User: The target is a YcxB family protein from Clostridium perfringens.

Target sequence: MKDNILTLDEKGIVNEDDNILLKLKWNGVHKVSIIDKYIFIFIDELRAIVFPNDAFKSEEEKKKFLDIIYRYMNKEKIKIDI

Starting nanobody, numbered sequentially: QVQLVESGGGLVQAGGSLRLSCAASGYTSSIFMMGWFRQAPGKEREGVAAMDRSSGGTLYADSVKGRFTISRDKGKNTVYLQMDSLKPEDTATYYCAAALYVGGFLEFRHWGQGTQVTVSS

The predicted pose of the binder on its target:
Amino acid sequence: MKDNILTLDEKGIVNEDDNILLKLKWNGVHKVSIIDKYIFIFIDELRAIVFPNDAFKSEEEKKKFLDIIYRYMNKEKIKIDI
Amino acid sequence: QVQLVESGGGLVQAGGSLRLSCAASGYTSSIFMMGWFRQAPGKEREGVAAMDRSSGGTLYADSVKGRFTISRDKGKNTVYLQMDSLKPEDTATYYCAAALYVGGFLEFRHWGQGTQVTVSS
């Protein structure tokens, strides 16, 4: 799980590991669920990109990441379950 | 592979309670998350509750928050769904599912055969 690179901008989300490059437009994001250890970016009811909270270098980097999500997603699709 | 066996479904009056169980066996070390989905006739399957295996962190559908609770045993291979304050709208076949991390995704790949929950008014 630690080898994923996740890039966010106004066009969407790019998720890359050793074998797979996935490009996802913001309209393709079904739901974002945030728990203590992980951020889950669901593309449908059954599949999600997983981003571990310990992959952030700082709390500032995590805040910028979340600010981008809140900027480009419908807030009703963002769920925080702690 | 992974096998999932559900139990605990049944008929209950509105306002009542049921507890579902799901036991995982086989290659359970590969499981990232276990959870519950449901499907009523003529409707799409929907997620109900899930638990991250490593942390025990939980996710719930908005329609069940405060009424349903997912929990697990000490071995982490059995999950439970405590269903309180049941409504006729909760009537569905409930499926246990296990998610694995494959190809850059968490994906619910393994499914039980389902257990029927019927809530009468």

Advisor: All structures and outcomes here come from computer prediction, and none rests on a binding measurement.

User: I'm thinking about p.Leu106Lys for the binder. Is it worth it?

Advisor: Probably not; binding is predicted to fall sharply. Leu106, in CDR3, rests against the target's Phe40, Ala48 and Val50 and forms a backbone hydrogen bond with Ala48. With lysine, no reliable binding arrangement emerges. Burying a charge among these nonpolar strand residues is probably costly, and leucine stays.

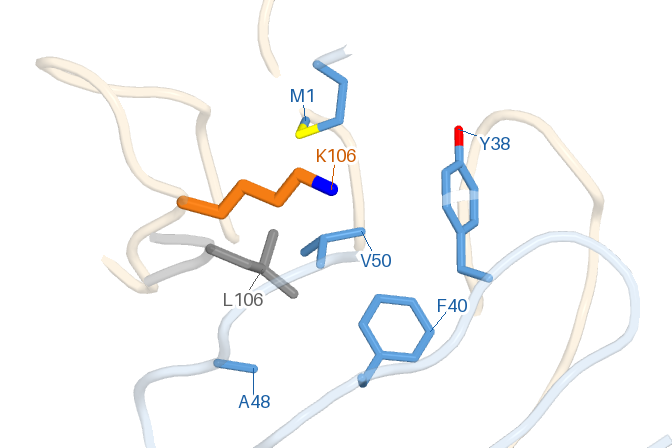
The p.Leu106Lys mutant is overlaid on the earlier pose, with the old side chain gray, the new one orange, and target residues including Phe40, Ala48 and Val50 blue. In every panel, a dashed line is a polar contact in that particular model; only those that persist from model to model count as bonds in the text.

User: Is the p.Glu107Asp + p.Phe108Tyr mutant a stronger binder than the best design so far?

Advisor: No, it is predicted to be much weaker. In CDR3, Glu107 lies against the target's Arg47, while Phe108 touches the target's Leu46 and bonds to its backbone. The mutant's placement is uncertain. A shorter acid or an added hydroxyl could be responsible, but the pair cannot tell us which. Neither is kept.

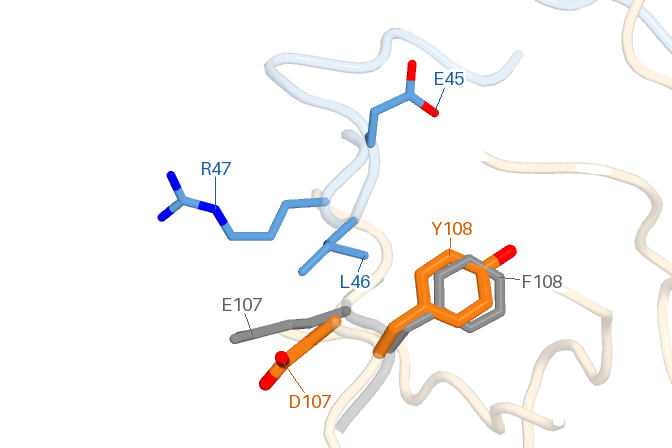
The p.Glu107Asp + p.Phe108Tyr mutant is overlaid on the earlier pose beside target Glu45, Leu46 and Arg47.

User: What does p.Leu59Trp do to binding?

Advisor: It greatly weakens predicted binding, so it is dropped. Leu59, in CDR2, nestles against the target's Ser33, Ile35, Phe40 and Asp81. The tryptophan mutant finds no convincing fit, perhaps because its broad, rigid ring is too bulky for that space.

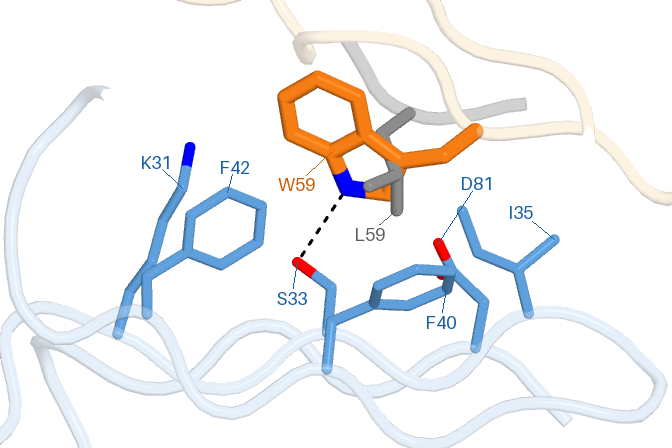
A close-up shows p.Leu59Trp with target residues including Ser33, Ile35, Phe40 and Asp81.

User: Would p.Phe105Tyr be worth making?

Advisor: Not for binding; no real change is expected. Phe105, in CDR3, contacts the target's Leu22, Ile43 and Ile49, whereas tyrosine keeps only Ile49. That suggests the full set of contacts is dispensable. The starting nanobody remains the best design so far.

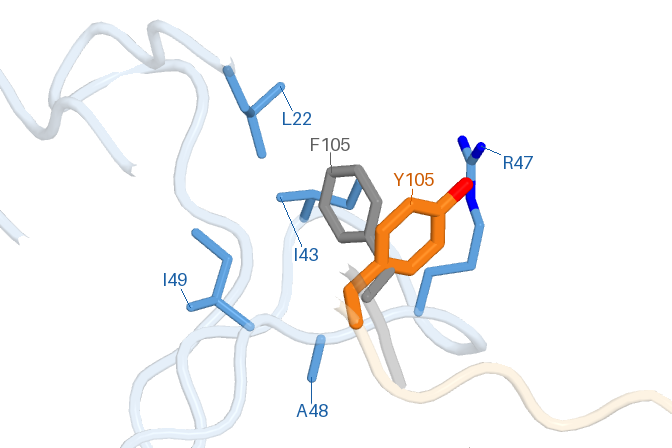
A close-up shows p.Phe105Tyr near target Leu22, Ile43 and Ile49.

User: Does p.Phe32His make a stronger binder than the best design so far?

Advisor: No, a weaker one by prediction. Phe32, in CDR1, sits among the target's Met1, Tyr38, Phe40 and Val50. With histidine, the complex cannot be placed reliably. The smaller, more polar ring probably suits these largely hydrophobic neighbours less well, so phenylalanine stays.

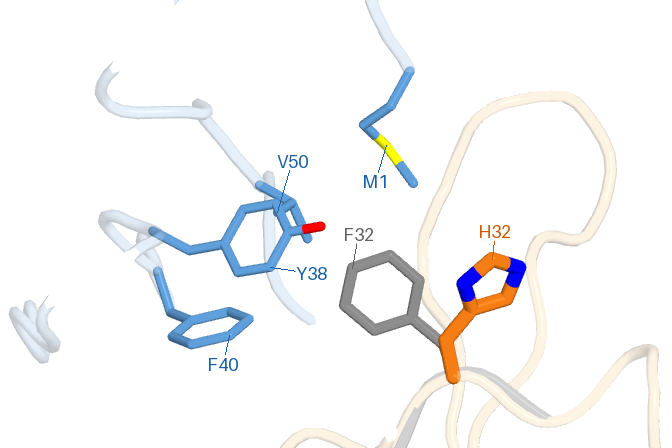
The p.Phe32His mutant is overlaid on the earlier pose among target Met1, Tyr38, Phe40 and Val50.

User: How does p.Glu107Ile affect binding?

Advisor: It weakens modelled binding severely and is set aside. The binder's Glu107 lies along the target's Arg47, and replacing it leaves no dependable pose. No salt bridge appears in the original, but a long, acidic side chain plausibly complements arginine better than a branched hydrocarbon does.

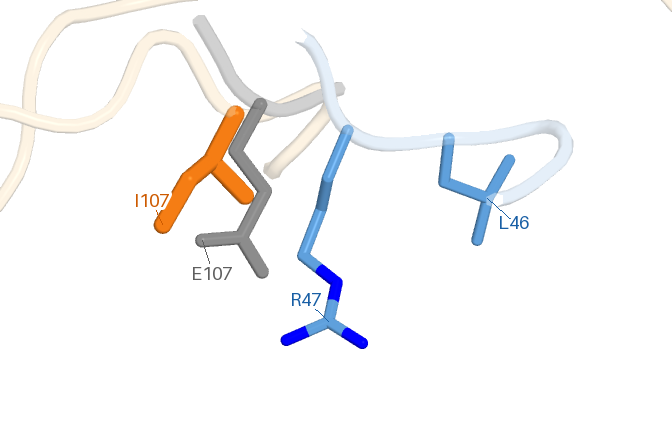
The p.Glu107Ile mutant is overlaid on the earlier pose next to target Leu46 and Arg47.

User: I'm considering p.Phe105Leu + p.Leu106Ile. Is that worth it?

Advisor: Probably, yes. A gain in binding is predicted. Leu105 keeps the target's Ile49 but gives up phenylalanine's contacts with Leu22 and Ile43. Ile106 retains the target's Phe40, Ala48 and Val50, along with the backbone bond to Ala48. These contacts don't explain the gain, and neither edit can take sole credit. Both go into the best design so far.

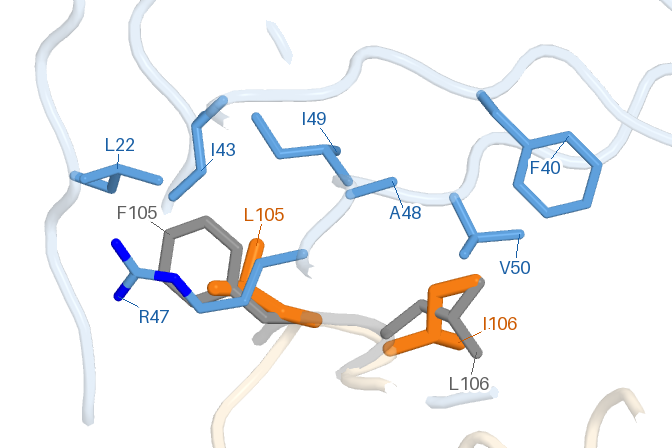
A close-up shows p.Phe105Leu + p.Leu106Ile with target residues including Leu22, Phe40, Ala48, Ile49 and Val50.

User: Is the p.Asp52Ser mutant stronger than that design?

Advisor: No, it is computed to be weaker. Asp52, in CDR2, leans on the target's Tyr38, which serine only grazes. Lost reach may be the cause, as may the loss of a negative charge near the target's Lys37. Aspartate is retained.

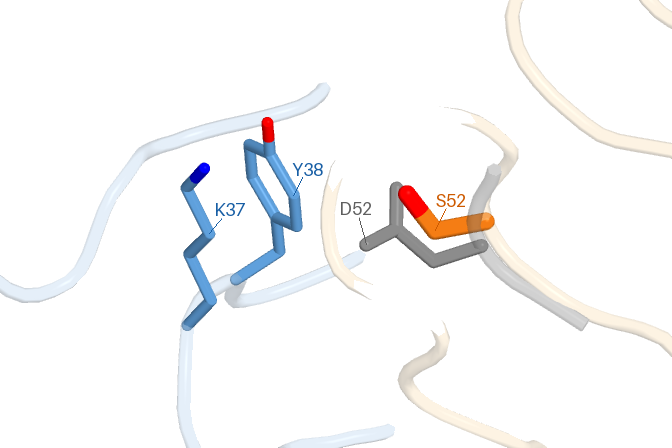
A close-up shows p.Asp52Ser beside target Lys37 and Tyr38.

User: What does p.Phe108His do?

Advisor: It causes a large drop in predicted binding and is discarded. The binder's Phe108 meets the target's Leu46 through both packing and a backbone hydrogen bond. Histidine could in principle keep that bond, yet no trustworthy complex forms in the model. This suggests the nonpolar ring itself matters.

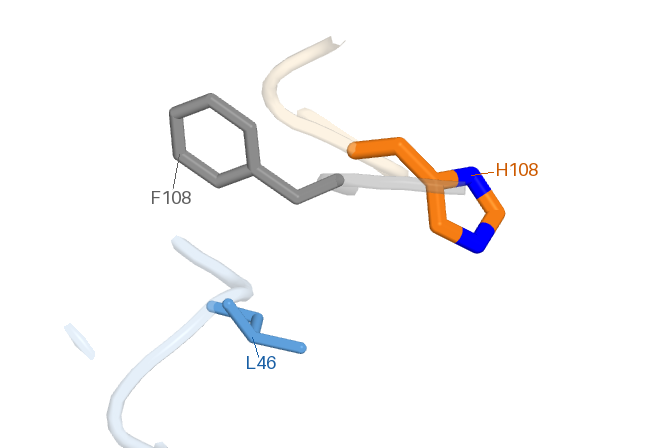
A close-up shows p.Phe108His next to target Leu46.

User: Is p.Leu59Pro worth a try?

Advisor: Probably not; binding is expected to fall. In the best design so far, Leu59 presses on the target's Ile35 and Phe40. Proline loses Phe40 and only brushes the target's Ile35 and Asp81. It seems too short to fill the space and may also constrain the backbone, so it is not adopted.

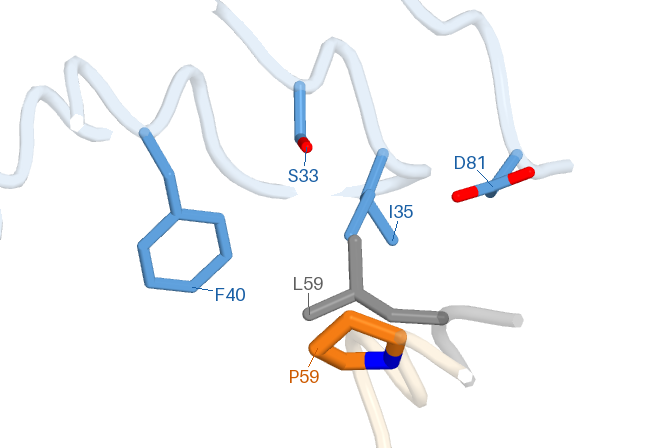
A close-up shows p.Leu59Pro with target Ser33, Ile35, Phe40 and Asp81.

User: Does the p.Gly103Ala mutant bind more strongly than the best design so far?

Advisor: No, the two are predicted to be about equivalent. Gly103, in CDR3, scarcely reaches Ile20 in a target loop, and alanine makes fuller contact with it. The methyl group apparently fits but adds little, so glycine stays.

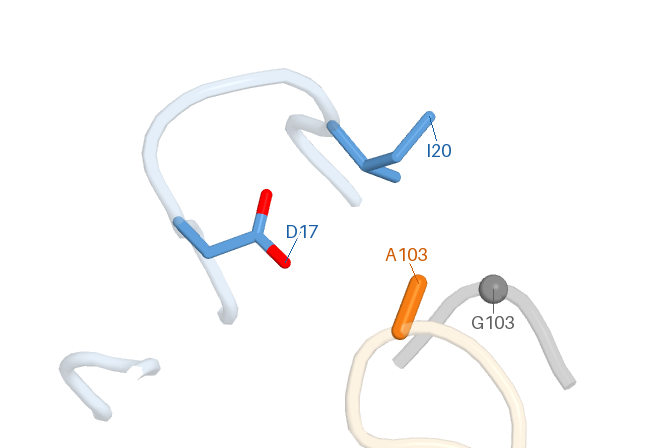
A close-up shows p.Gly103Ala near target Asp17 and Ile20.

User: What happens to binding with p.Gly57Phe?

Advisor: It weakens in the prediction. Gly57, in CDR2, just skims the target's Ile35, while phenylalanine covers Ile35, Asp36 and Lys37. The binder's Asp52 also gains a salt bridge to the target's Lys37 and a hydrogen bond to Tyr38.

However, the binder's Phe32 and Met33 lose the target's Phe40. Its Gly47 loses a backbone hydrogen bond to the target's Glu45, and its Glu44 comes close to that same negative charge. The ring may shift the binder at a net cost, and it is not kept.

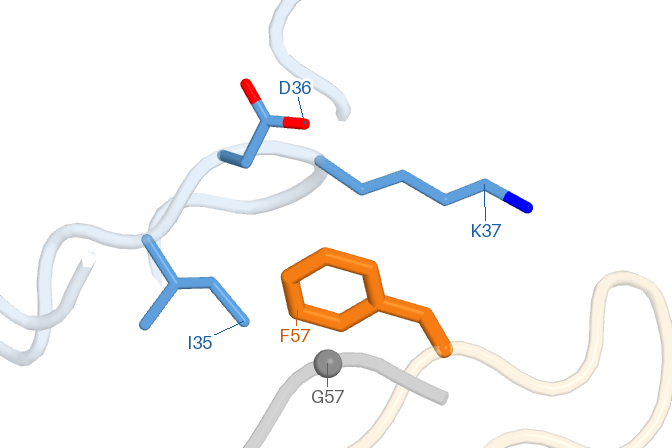
A close-up shows p.Gly57Phe with target Ile35, Asp36 and Lys37.

User: How about p.Ser55Trp + p.Glu107Lys? Worth it?

Advisor: Probably not; a steep fall in binding is predicted. Ser55, in CDR2, touches the target's Lys37, and the binder's Glu107 touches the target's Arg47. The mutant has no well-defined pose. Tryptophan may crowd the target's loop and lysine may repel the arginine, but their effects cannot be separated. Both are dropped.

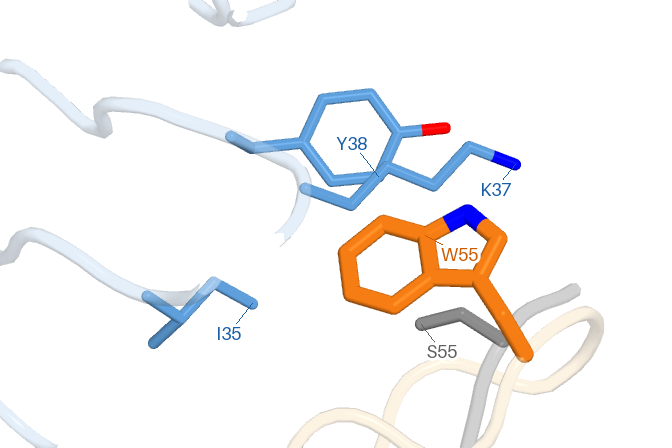
The p.Ser55Trp edit of this mutant is overlaid on the earlier pose near target Ile35, Lys37 and Tyr38.

User: Is the p.Leu59Met mutant stronger than the best design so far?

Advisor: Yes, it is predicted to be stronger, and it becomes the best design so far. Methionine keeps leucine's contacts with the target's Ile35 and Phe40 and also reaches Ser33 and Phe42. A long, flexible chain seems to follow this strand surface in a way that bulky tryptophan and compact proline cannot.

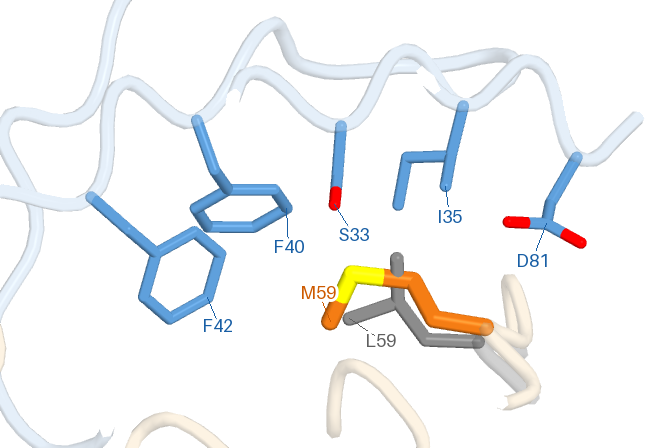
A close-up shows p.Leu59Met with target residues including Ser33, Ile35, Phe40 and Phe42.

User: What does p.Ile106Gln do to binding?

Advisor: It weakens computed binding drastically. The binder's Ile106 sits against the target's Phe40, Ala48 and Val50, with its backbone bonded to Ala48. Glutamine, like lysine earlier, leaves the docking unresolved. This patch appears to reject even an uncharged polar group, so isoleucine stays.

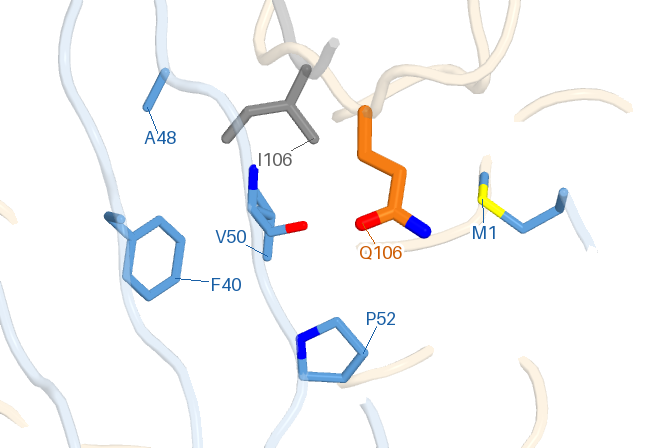
A close-up shows p.Ile106Gln with target residues including Phe40, Ala48 and Val50.

User: I'm thinking about p.Ser54Gly + p.Ser55Ile. Is it worthwhile?

Advisor: Probably not; binding is predicted to decline. In CDR2, Ser54 hydrogen-bonds to the target's Lys37, whereas glycine makes no lasting contact. Ile55 touches that lysine as serine did. Elsewhere, the binder's Gly104 gains a backbone hydrogen bond to the target's Asn15, and its Phe32 loses the target's Met1. Losing the Ser54 bond may matter, though the edits are not tested apart. Neither is carried forward.

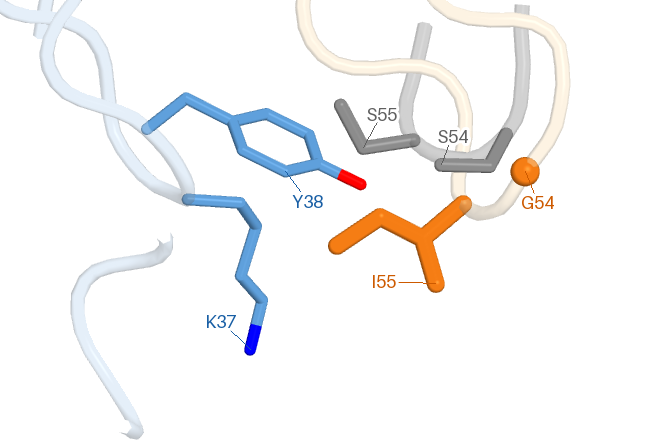
A close-up shows p.Ser54Gly + p.Ser55Ile beside target Lys37 and Tyr38.

User: Does p.Ser55Gly give a stronger binder than the best design so far?

Advisor: Yes, stronger according to the prediction, so the edit is kept. Glycine gives up serine's contact with the target's Lys37. Meanwhile, the binder's Asp52 gains a salt bridge to that lysine and a hydrogen bond to the target's Tyr38, and its Tyr60 gains a backbone hydrogen bond to the target's Lys79.

The binder's Phe32, Met59 and Leu105 lose the target's Phe40, Ser33 and Ala48, respectively. Glycine may let CDR2 settle more comfortably. The Asp52 bonds alone cannot ensure a gain, since p.Gly57Phe makes them too.

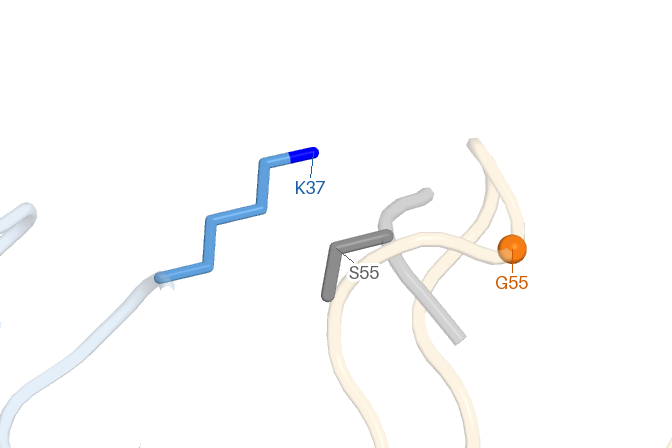
A close-up shows p.Ser55Gly next to target Lys37.

User: What does p.Gly103Trp + p.Gly104Leu do to binding?

Advisor: It weakens predicted binding greatly. In CDR3, Trp103 touches the target's Ile20 but lacks glycine's backbone hydrogen bond to Asn15. Leu104 keeps the backbone bond to the target's Val50 and adds contact with Asn15. Farther away, the binder's Phe32 loses the target's Met1, and its Tyr60 loses backbone bonds to the target's Lys79 and Asp81. The added bulk may displace the binder, though neither edit can be singled out. Both glycines stay.

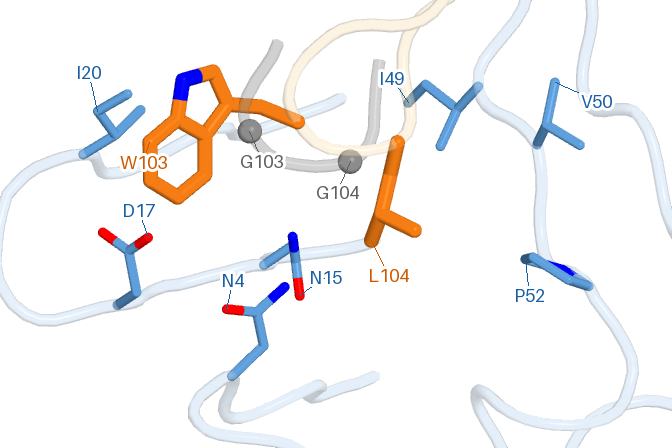
A close-up shows p.Gly103Trp + p.Gly104Leu with target residues including Asn15, Ile20 and Val50.

User: Which design is best overall?

Advisor: It is the one carrying p.Ser55Gly + p.Leu59Met + p.Phe105Leu + p.Leu106Ile. It is predicted to bind far better than the starting nanobody, although confidence in its modelled interface is only moderate.

Final sequence: QVQLVESGGGLVQAGGSLRLSCAASGYTSSIFMMGWFRQAPGKEREGVAAMDRSGGGTMYADSVKGRFTISRDKGKNTVYLQMDSLKPEDTATYYCAAALYVGGLIEFRHWGQGTQVTVSS

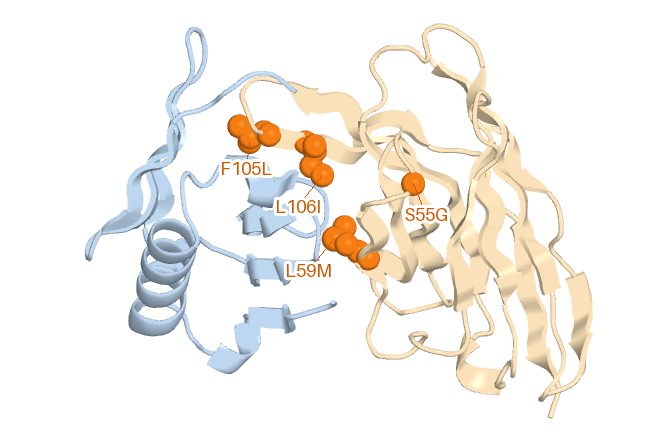
The whole final complex shows the target in pale blue and the binder in pale orange, with side chains that differ from the start as orange spheres.

User: What does this target want from a binder?

Advisor: The predictions favor nonpolar side chains on its hydrophobic strands. That means isoleucine or leucine at binder position 106 against the target's Phe40, Ala48 and Val50, and flexible methionine at 59 against Ile35, Phe40 and Phe42. They also favor phenylalanine at 32, by the target's Met1, Tyr38 and Val50, and at 108, by Leu46, which the framework's Phe37 and Trp111 also touch. Position 105 is more tolerant. Backbone bonds from binder residues 104, 106 and 108 align CDR3 with the target's Val50, Ala48 and Leu46.

Around that core, the models favor the binder's Glu107 beside the target's Arg47, and its Asp52 and Ser54 facing Lys37, with glycine at 55. The framework's Asp62 and Lys65 form salt bridges with the target's Lys79 and Asp81, though no edit tests them.

The predictions argue against polar replacements at binder positions 32, 106 and 108, removing the acid at 52 or 107, and tryptophan or proline at 59. They also disfavor bulk at 57, or at 103 and 104 together, where new local contacts come with losses elsewhere in the interface.